Sequence changes in a minibinder against a Methylobacterium cupin

The target is a cupin from Methylobacterium.

Target sequence: MIDTLIPEHHDLIDIMGPRISFATPVSAEEGYCVILSVVPAGAVIPVHSHPDRETLYVIDGRLEGLLGSTWQTFGPRSVIDVPGGVPHAFRNGSGQEVTALLVTTMRMGRFFKEIGRPAARSATLIPPGPDQIAALASAARRYGYHLGTDEDNAAVGIYLDV

Starting binder sequence: SERDRELLAFAKEIAARAEGLNREQWRAFVAELRRIQREDVADDPEMQIVIQAIINIMSPFYQ

Folding the sequences together gives this model.
């Protein structure tokens, strides 16, 4: 799936689970950013929020998405539209990769470049290293990226210590 | 900056301690991280964010 979505010559970035490539350039200008995204099997993106709207169009696979308090499963041709400031989470319990087109703000594109690391084209989940964790922690406040609490995640069935 | 280096060093130390833990060891480690967050760095929001990032981001890899 990654090989059919993301051309070989594109840089691939691991953003602590998902792997992405920028279909449109990331710059200092305001605007939107178009991203090719792959969510490996077993990936969990816990509850978080940010001011930047994000919209996913699912190309292949089935992704679980949480908007507010309700989990939904999104198959191919589904749209997941997350308004700015809305808490959300994603998980891929399907056993296969999910591919999606992500449209978000240029600012979120810059955020992903700051916290990301070069990725292999493998579907295998690779735990983040200390440098990535530090990059996220440093950048989160500057970009308005808010991590959900233990209570936030537990309320929607994401248990961070089990 | 100097503060960024301090946060990075803290994050590296904590994340390195998490490597190779099994699920039960991770659970115990998270309990300790939550205590540090609430008590030892209660007045340091940046350190609290580092701890929360470790918990949120690394936990799925121990499931």
């Amino acid at each position: 799936m990654i090989d059919t979505l993301i051309p070989e010559h594109h840089d691939l970035i691991d953003i602590m689970g998902p792997r992405i490539s920028f279909a449109t350039p990331v710059s200092a200008e305001e605007g939107y950013c178009v991203i090719l995204s792959v969510v490996p099997a077993g990936a969990v993106i816990p509850v978080h929020s940010h001011p930047d709207r994000e919209t996913l169009y699912v190309i292949d696979g089935r992704l679980e998405g949480l908007l507010g308090s309700t989990w939904q499963t999104f198959g191919p041709r589904s749209v997941i539209d997350v308004p700015g400031g809305v808490p959300h989470a994603f998980r891929n319990g399907s056993g296969q990769e999910v591919t999606a087109l992500l449209v978000t703000t240029m600012r979120m594109g810059r955020f992903f470049k700051e916290i990301g690391r070069p990725a292999a084209r493998s579907a295998t989940l690779i735990p983040p290293g200390p440098d990535q964790i530090a990059a996220l922690a440093s950048a989160a406040r500057r970009y308005g990226y808010h991590l959900g609490t233990d209570e936030d995640n537990a309320a929607v069935g994401i248990y961070l210590d089990v | 900056s100097e503060r960024d280096r301090e946060l990075l060093a803290f994050a590296k130390e904590i994340a390195a301690r998490a490597e190779g833990l099994n699920r039960e060891q991770w659970r115990a480690f998270v309990a300790e991280l939550r205590r540090i967050q609430r008590e030892d760095v209660a007045d340091d929001p940046e350190m609290q964010i580092v701890i929360q990032a470790i918990i949120n981001i690394m936990s799925p890899f121990y499931q």

Target and binder are modeled together, so every structure and binding outcome described here is computed rather than measured.

Trial 1 puts tyrosine in place of Pro60, in the binder's third helix, where the proline rests against the target's Val44 and Pro46. The mutation is computed to be unfavorable, and the starting design remains the baseline, the design on which the next trial is built and against which it is judged. The tyrosine gives up both of those partners and lies against the target's Gly42, Ala43 and Leu125 instead. A large aromatic ring may be unable to settle where the compact proline does.

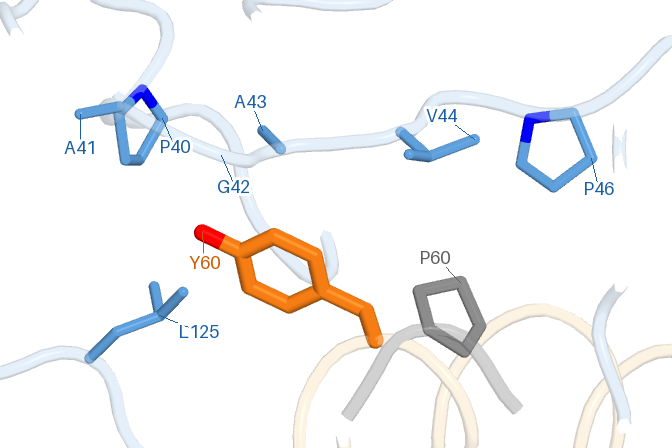
Tyrosine in place of binder Pro60 near target Gly42, Ala43, Val44, Pro46 and Leu125, with the old side chain gray, the new one orange and the target's residues blue. Dashes in these pictures mark polar contacts in a single prediction; some don't hold up in repeat predictions, and the text doesn't count them.

Trial 2 tests methionine in place of Asp4, a residue early in the binder's first helix that has no consistent contact with the target. The prediction is essentially unchanged, so the baseline stays. Methionine reaches the target's Ala134, Ala135 and Ser138, and binder Leu7 joins the interface, but binder Ile57 loses touch with target Ile133 and Leu136. Gains at the edge may simply be offset by losses nearer the center.

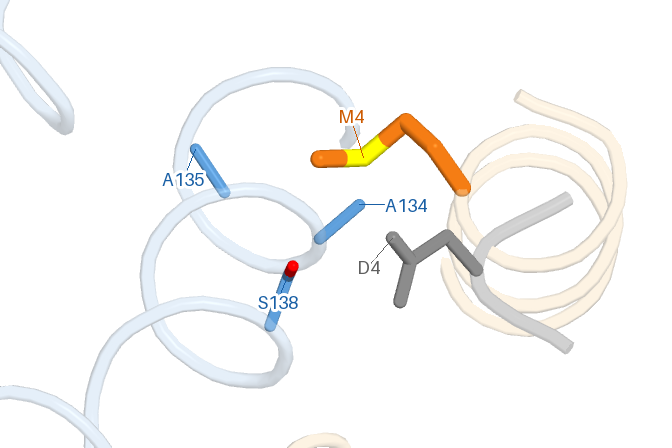
Methionine in place of binder Asp4, with target Ala134, Ala135 and Ser138.

Trial 3 combines valine in place of Trp26 with tryptophan in place of Tyr62. Trp26, in the binder's second helix, hydrogen bonds to the backbone of target Leu160, while Tyr62, in the binder's tail, only grazes target Val162. This pair comes out far behind in the prediction and is dropped. The modeled binder has no reliable placement on the target, so there are no new contacts to interpret. Swapping a large ring for a small, branched side chain could undermine the binder's own fold, but the effects of the two mutations cannot be separated.

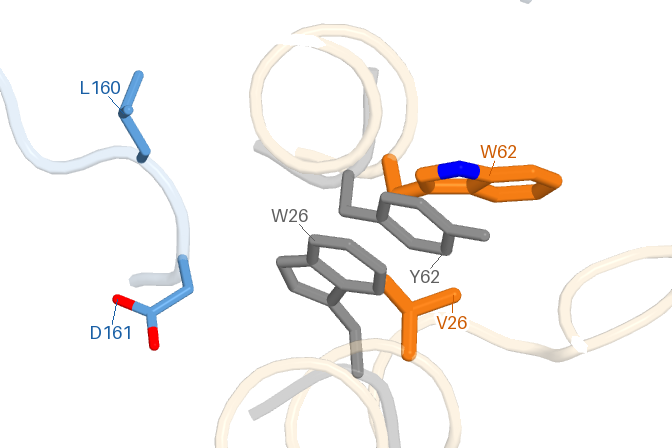
Valine in place of binder Trp26 and tryptophan in place of binder Tyr62, with target Leu160 and Asp161.

Trial 4 pairs tyrosine in place of Trp26 with tryptophan in place of Met58. Trp26 has its hydrogen bond to the backbone of target Leu160, and Met58, in the binder's third helix, makes only glancing contact with target Pro128 and Ile133. The design is predicted to bind much more tightly and becomes the baseline, carrying both mutations forward. Tyr26 merely brushes Leu160, whereas Trp58 hydrogen bonds to the backbone of Pro128. Tryptophan has a ring NH that can donate to a backbone carbonyl, which methionine cannot do. The binder's first helix also gains contacts, with Asp4 bonding to target Ser138 and Leu7 meeting target Ala137 and Ser138. Trp58 is a plausible source of the gain, though this trial alone cannot assign the credit.

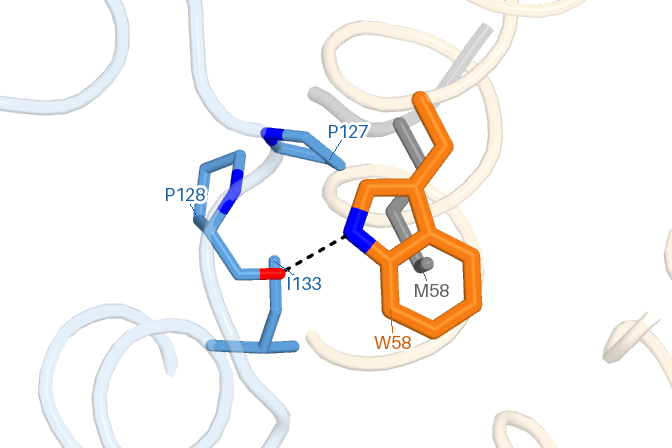
Tryptophan in place of binder Met58, with target Pro127, Pro128 and Ile133.

Trial 5 introduces valine in place of Ile57 and histidine in place of Pro60, both in the binder's third helix. Ile57 sits against target Met16 and Pro128, and in this baseline Pro60 has no regular partner. Together the mutations are expected to reduce affinity sharply, and neither is kept. Valine retains the same partners and histidine touches target Ala43, while contacts of binder Leu8, Pro45 and Ile49 are lost. Valine may fill its hydrophobic site less well, or histidine may be another awkward ring at position 60, and both could be true.

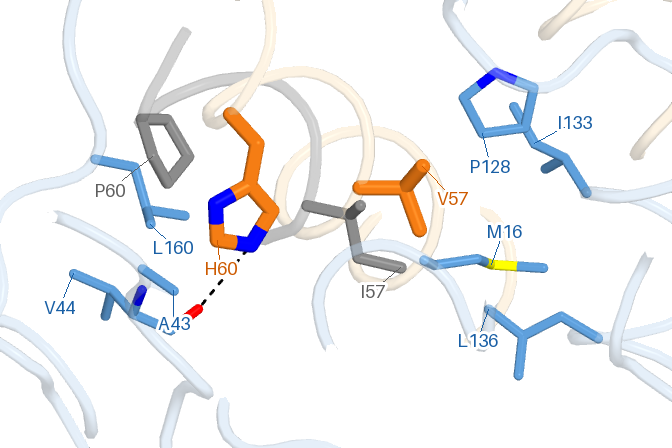
Valine in place of binder Ile57 and histidine in place of binder Pro60, with target Met16, Ala43, Val44 and Pro128.

Trial 6 places threonine in place of Ile55 and lysine in place of Asn56, again in the binder's third helix. Both original residues contact target Leu160, and Asn56 also touches target Pro46 and hydrogen bonds to the backbone of target Gly148. The combination is computed to be strongly unfavorable and is discarded. Threonine hardly reaches Leu160. Lysine extends to target Thr149 and Asn153 and forms a salt bridge with target Asp150, but the Gly148 bond disappears, as does the bond from binder Gln52 to Asp150. An exposed salt bridge may be poor compensation for those hydrogen bonds and the thinner hydrophobic contact, although neither mutation can be blamed individually.

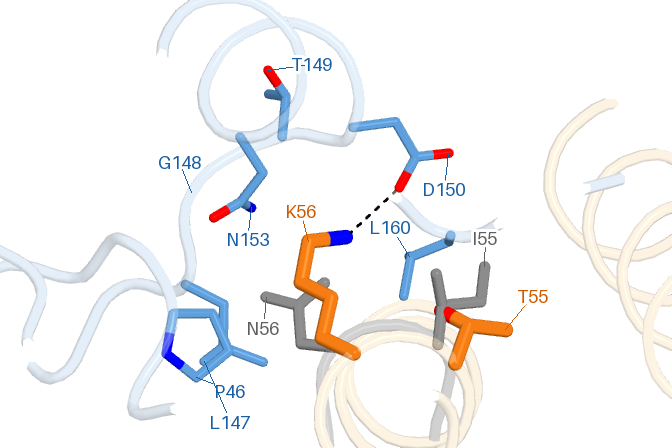
Lysine in place of binder Asn56 and threonine in place of binder Ile55, with target Pro46, Gly148, Asp150 and Leu160.

Trial 7 changes binder position 56 alone, with glutamine in place of Asn56, the residue that bonds to the target's Gly148 backbone and touches its Pro46 and Leu160. The result falls far behind the baseline in the prediction and is not retained. Glutamine keeps all of these interactions, so the local contacts do not explain the drop. Farther away, binder Pro45 and Ile49 lose contact with target Arg141 and Ala140, respectively. Perhaps the extra methylene group can be accommodated only by shifting the helix, an idea that would also fit the longer lysine.

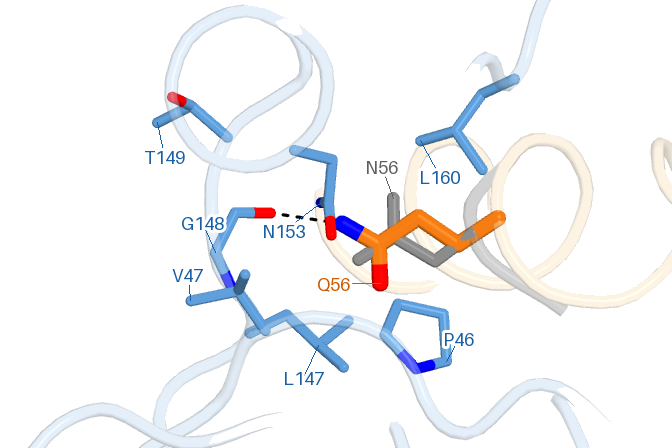
Glutamine in place of binder Asn56, with target Pro46, Gly148 and Leu160.

Trial 8 uses asparagine in place of Ser59, a residue of the binder's third helix that lies against target Leu160 and hydrogen bonds to its backbone. Predicted binding is much weaker, and the baseline holds. Asparagine preserves the bond and adds contact with target Asp161, yet binder Pro45 and Ile49 lose their hold on the target's Ala140 and Arg141 region. As at position 56, a larger polar side chain may keep its local bond at the expense of the fit farther along the helix.

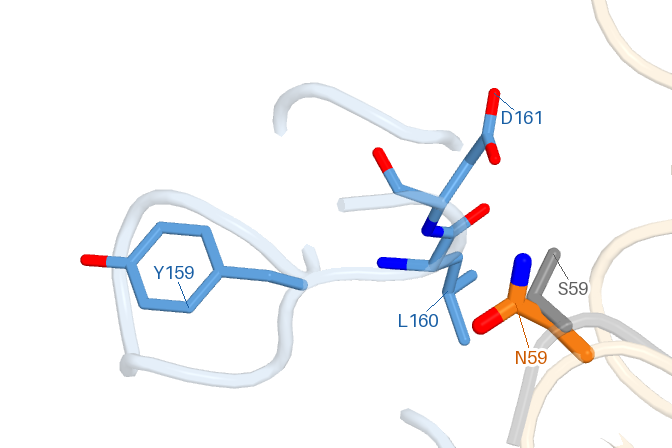
Asparagine in place of binder Ser59, with target Tyr159, Leu160 and Asp161.

Trial 9 restores tryptophan in place of Tyr26, which only skims target Leu160 from the binder's second helix. The mutation is expected to enhance affinity, and this design becomes the baseline. Trp26 makes no consistent target contact here, but binder Trp58 now also rests against target Ile133. The benefit may be indirect, with the larger ring supporting the binder's helical bundle, which would also fit the poor showing of the valine-containing design. Since this baseline differs from the start only by Trp58, that mutation can now be credited with a large predicted gain.

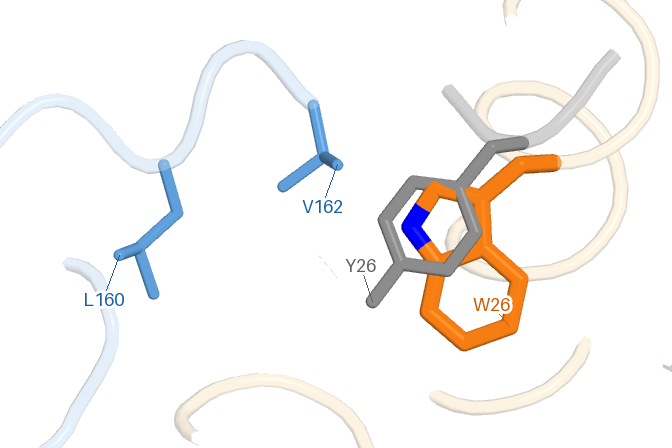
Tryptophan in place of binder Tyr26, with target Leu160 and Val162.

Trial 10 tries alanine in place of Gln63, the binder's C-terminal residue, which lightly touches target Leu160 and Asp161. The mutation is computed to be neutral and is not carried forward. Alanine has no lasting contact with the target, suggesting that the glutamine side chain, at a probably mobile chain end, contributes little.

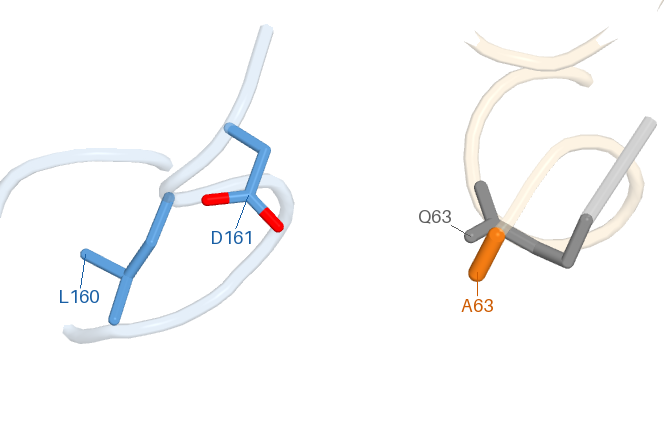
Alanine in place of binder Gln63, with target Leu160 and Asp161.

Trial 11 puts tyrosine in place of Ile57, which meets target Met16 and Pro128 from the binder's third helix. The design comes out ahead in the prediction and takes over as the baseline. Tyrosine keeps both partners and extends to target Pro46 and Leu147. Binder Trp58 also gains nonpolar contact with target Pro128, and binder Val50 with target Ile133. Flat aromatic rings sit well against prolines and other hydrophobic side chains, so tyrosine probably fills space that isoleucine, and the still smaller valine, leave open.

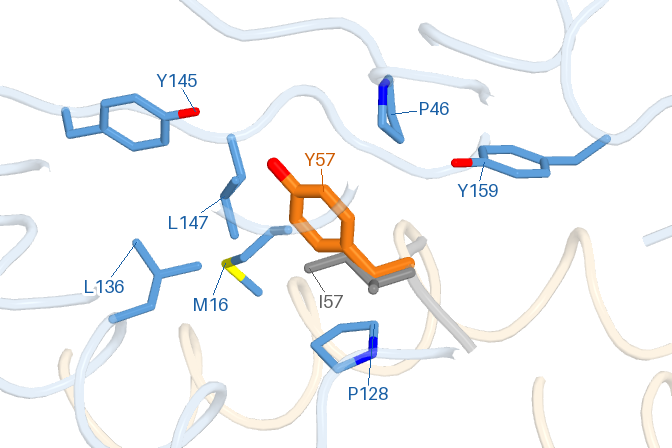
Tyrosine in place of binder Ile57, with target Met16, Pro46, Pro128 and Leu147.

Trial 12 examines tyrosine in place of Pro45, at the start of the binder's third helix, where the proline touches target Arg141. Affinity is expected to stay about the same, and the baseline keeps its proline. Tyrosine contacts the same arginine, while binder Ile49 loses target Ala140. At this edge of the interface, the larger ring seems to find nothing further to cover.

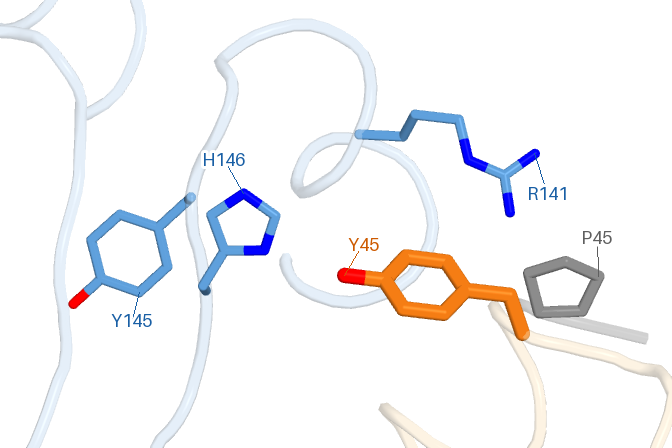
Tyrosine in place of binder Pro45, with target Arg141, Tyr145 and His146.

Trial 13 sets valine in place of Pro60, which still has no regular target partner. The two designs come out level in the prediction, so the baseline is unchanged. Valine just brushes target Val44. Taken with the tyrosine and histidine trials, this suggests that binder position 60 tolerates a compact side chain more readily than an aromatic one.

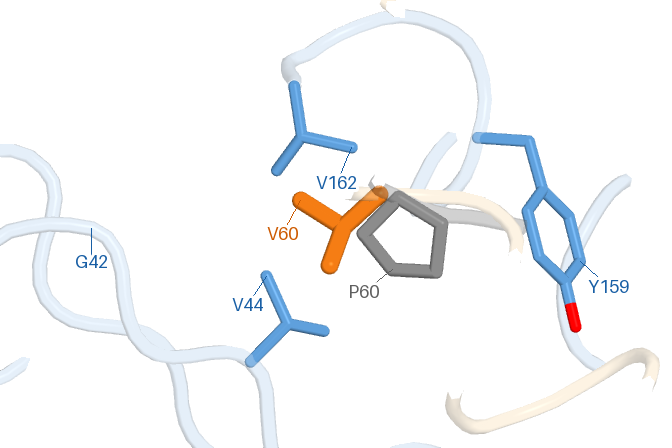
Valine in place of binder Pro60, with target Gly42, Val44, Tyr159 and Val162.

Trial 14 combines leucine in place of Ala11, in the binder's first helix, with leucine in place of Val50, in its third. Ala11 touches target Pro130, and Val50 touches target Ile133. The design is predicted to bind far more weakly and is set aside. Leu11 adds contact with target Ile133 and Ala134, and Leu50 with target Ala137, but binder Leu7 loses target Ala137 and Ser138, and binder Lys12 loses target Pro130. The added bulk may wedge the binder's first helix away from the target's helix, though either leucine or both could be responsible.

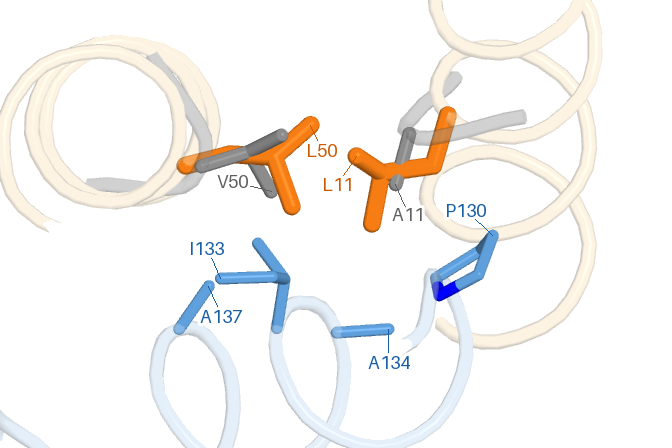
Leucines in place of binder Ala11 and Val50, with target Pro130, Ile133, Ala134 and Ala137.

Trial 15 introduces proline in place of Lys12, which lies against target Pro130 from the middle of the binder's first helix. This is computed to be highly unfavorable, and the baseline stands. The new proline still touches Pro130, but binder Leu8 loses contact with target Pro130 and Asp131. Proline lacks the backbone NH needed for a helical hydrogen bond, so it probably distorts the helix here.

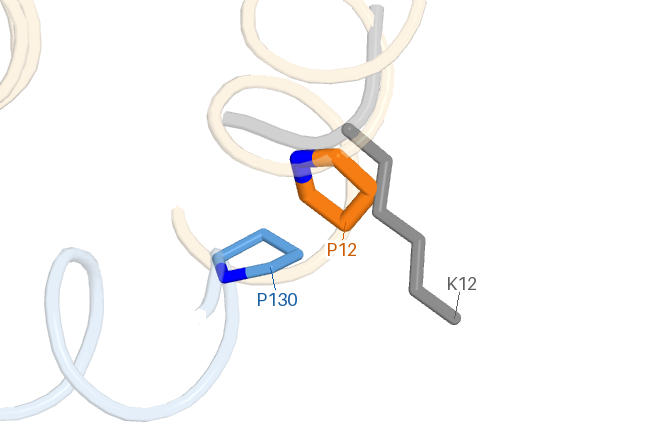
Proline in place of binder Lys12, with target Pro130.

Trial 16 puts proline in place of Leu8, one turn earlier in the same binder helix, where leucine contacts target Pro130, Asp131 and Ala134. The prediction shows no appreciable change, and the mutation is not kept. Proline retains only Ala134, and binder Asp4 loses its bond to target Ser138, while salt bridges form from binder Lys12 to target Asp131 and from binder Arg27 to target Asp161. These may offset the losses, and a distortion nearer the end of the helix may cost less.

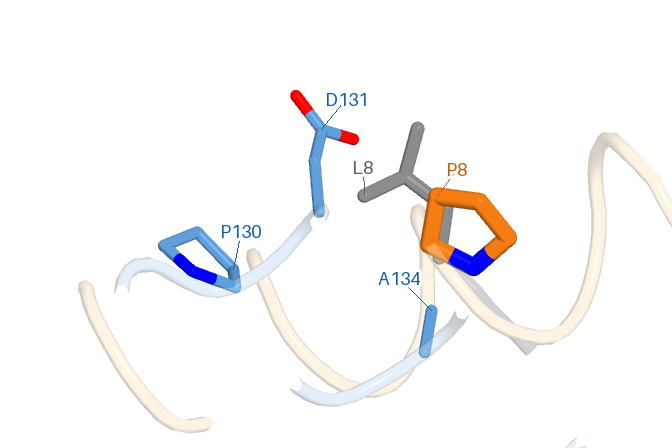
Proline in place of binder Leu8, with target Pro130, Asp131 and Ala134.

The best design overall is the one from trial 11, with tyrosine in place of Ile57 and tryptophan in place of Met58. It is predicted to bind much more tightly than the start, and its interface is modeled with confidence.

Final binder sequence: SERDRELLAFAKEIAARAEGLNREQWRAFVAELRRIQREDVADDPEMQIVIQAIINYWSPFYQ

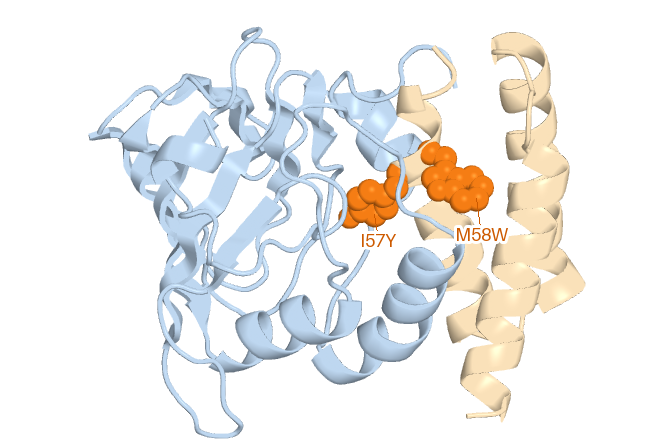
The final complex, with the target pale blue, the binder pale orange and the side chains that differ from the start shown as orange spheres.

Against this target, the predictions favor large aromatic side chains at binder positions 57 and 58. Tyr57 spans the target's Met16, Pro46, Pro128 and Leu147, and Trp58 covers its Pro128 and Ile133 while bonding to the Pro128 backbone. Beside them, binder Phe61 lies along target Leu125 to Pro127. Short polar residues are preferred nearby, with asparagine at binder position 56 bonding to the target's Gly148 backbone and serine at 59, even though that serine shows no consistent contact in the final model. Tryptophan is favored at binder position 26, possibly for structural support.

The rest of the modeled interface is largely hydrophobic, with binder Leu7, Leu8, Ala11, Ile49, Val50, Ala53 and Ile54 lining the target helix from Pro130 to Ala140. Binder Arg23 and Arg34 supply salt bridges to target Asp161 and Asp150, though those arginines are never varied. The binder mutations tried at positions 4, 8, 45 and 63 make little difference. The predictions argue against longer side chains at binder positions 56 and 59, an aromatic ring at 60, proline at 12, and enlarging 11 and 50 together. Added contacts appear to help only when the rest of the binder can stay seated on the target.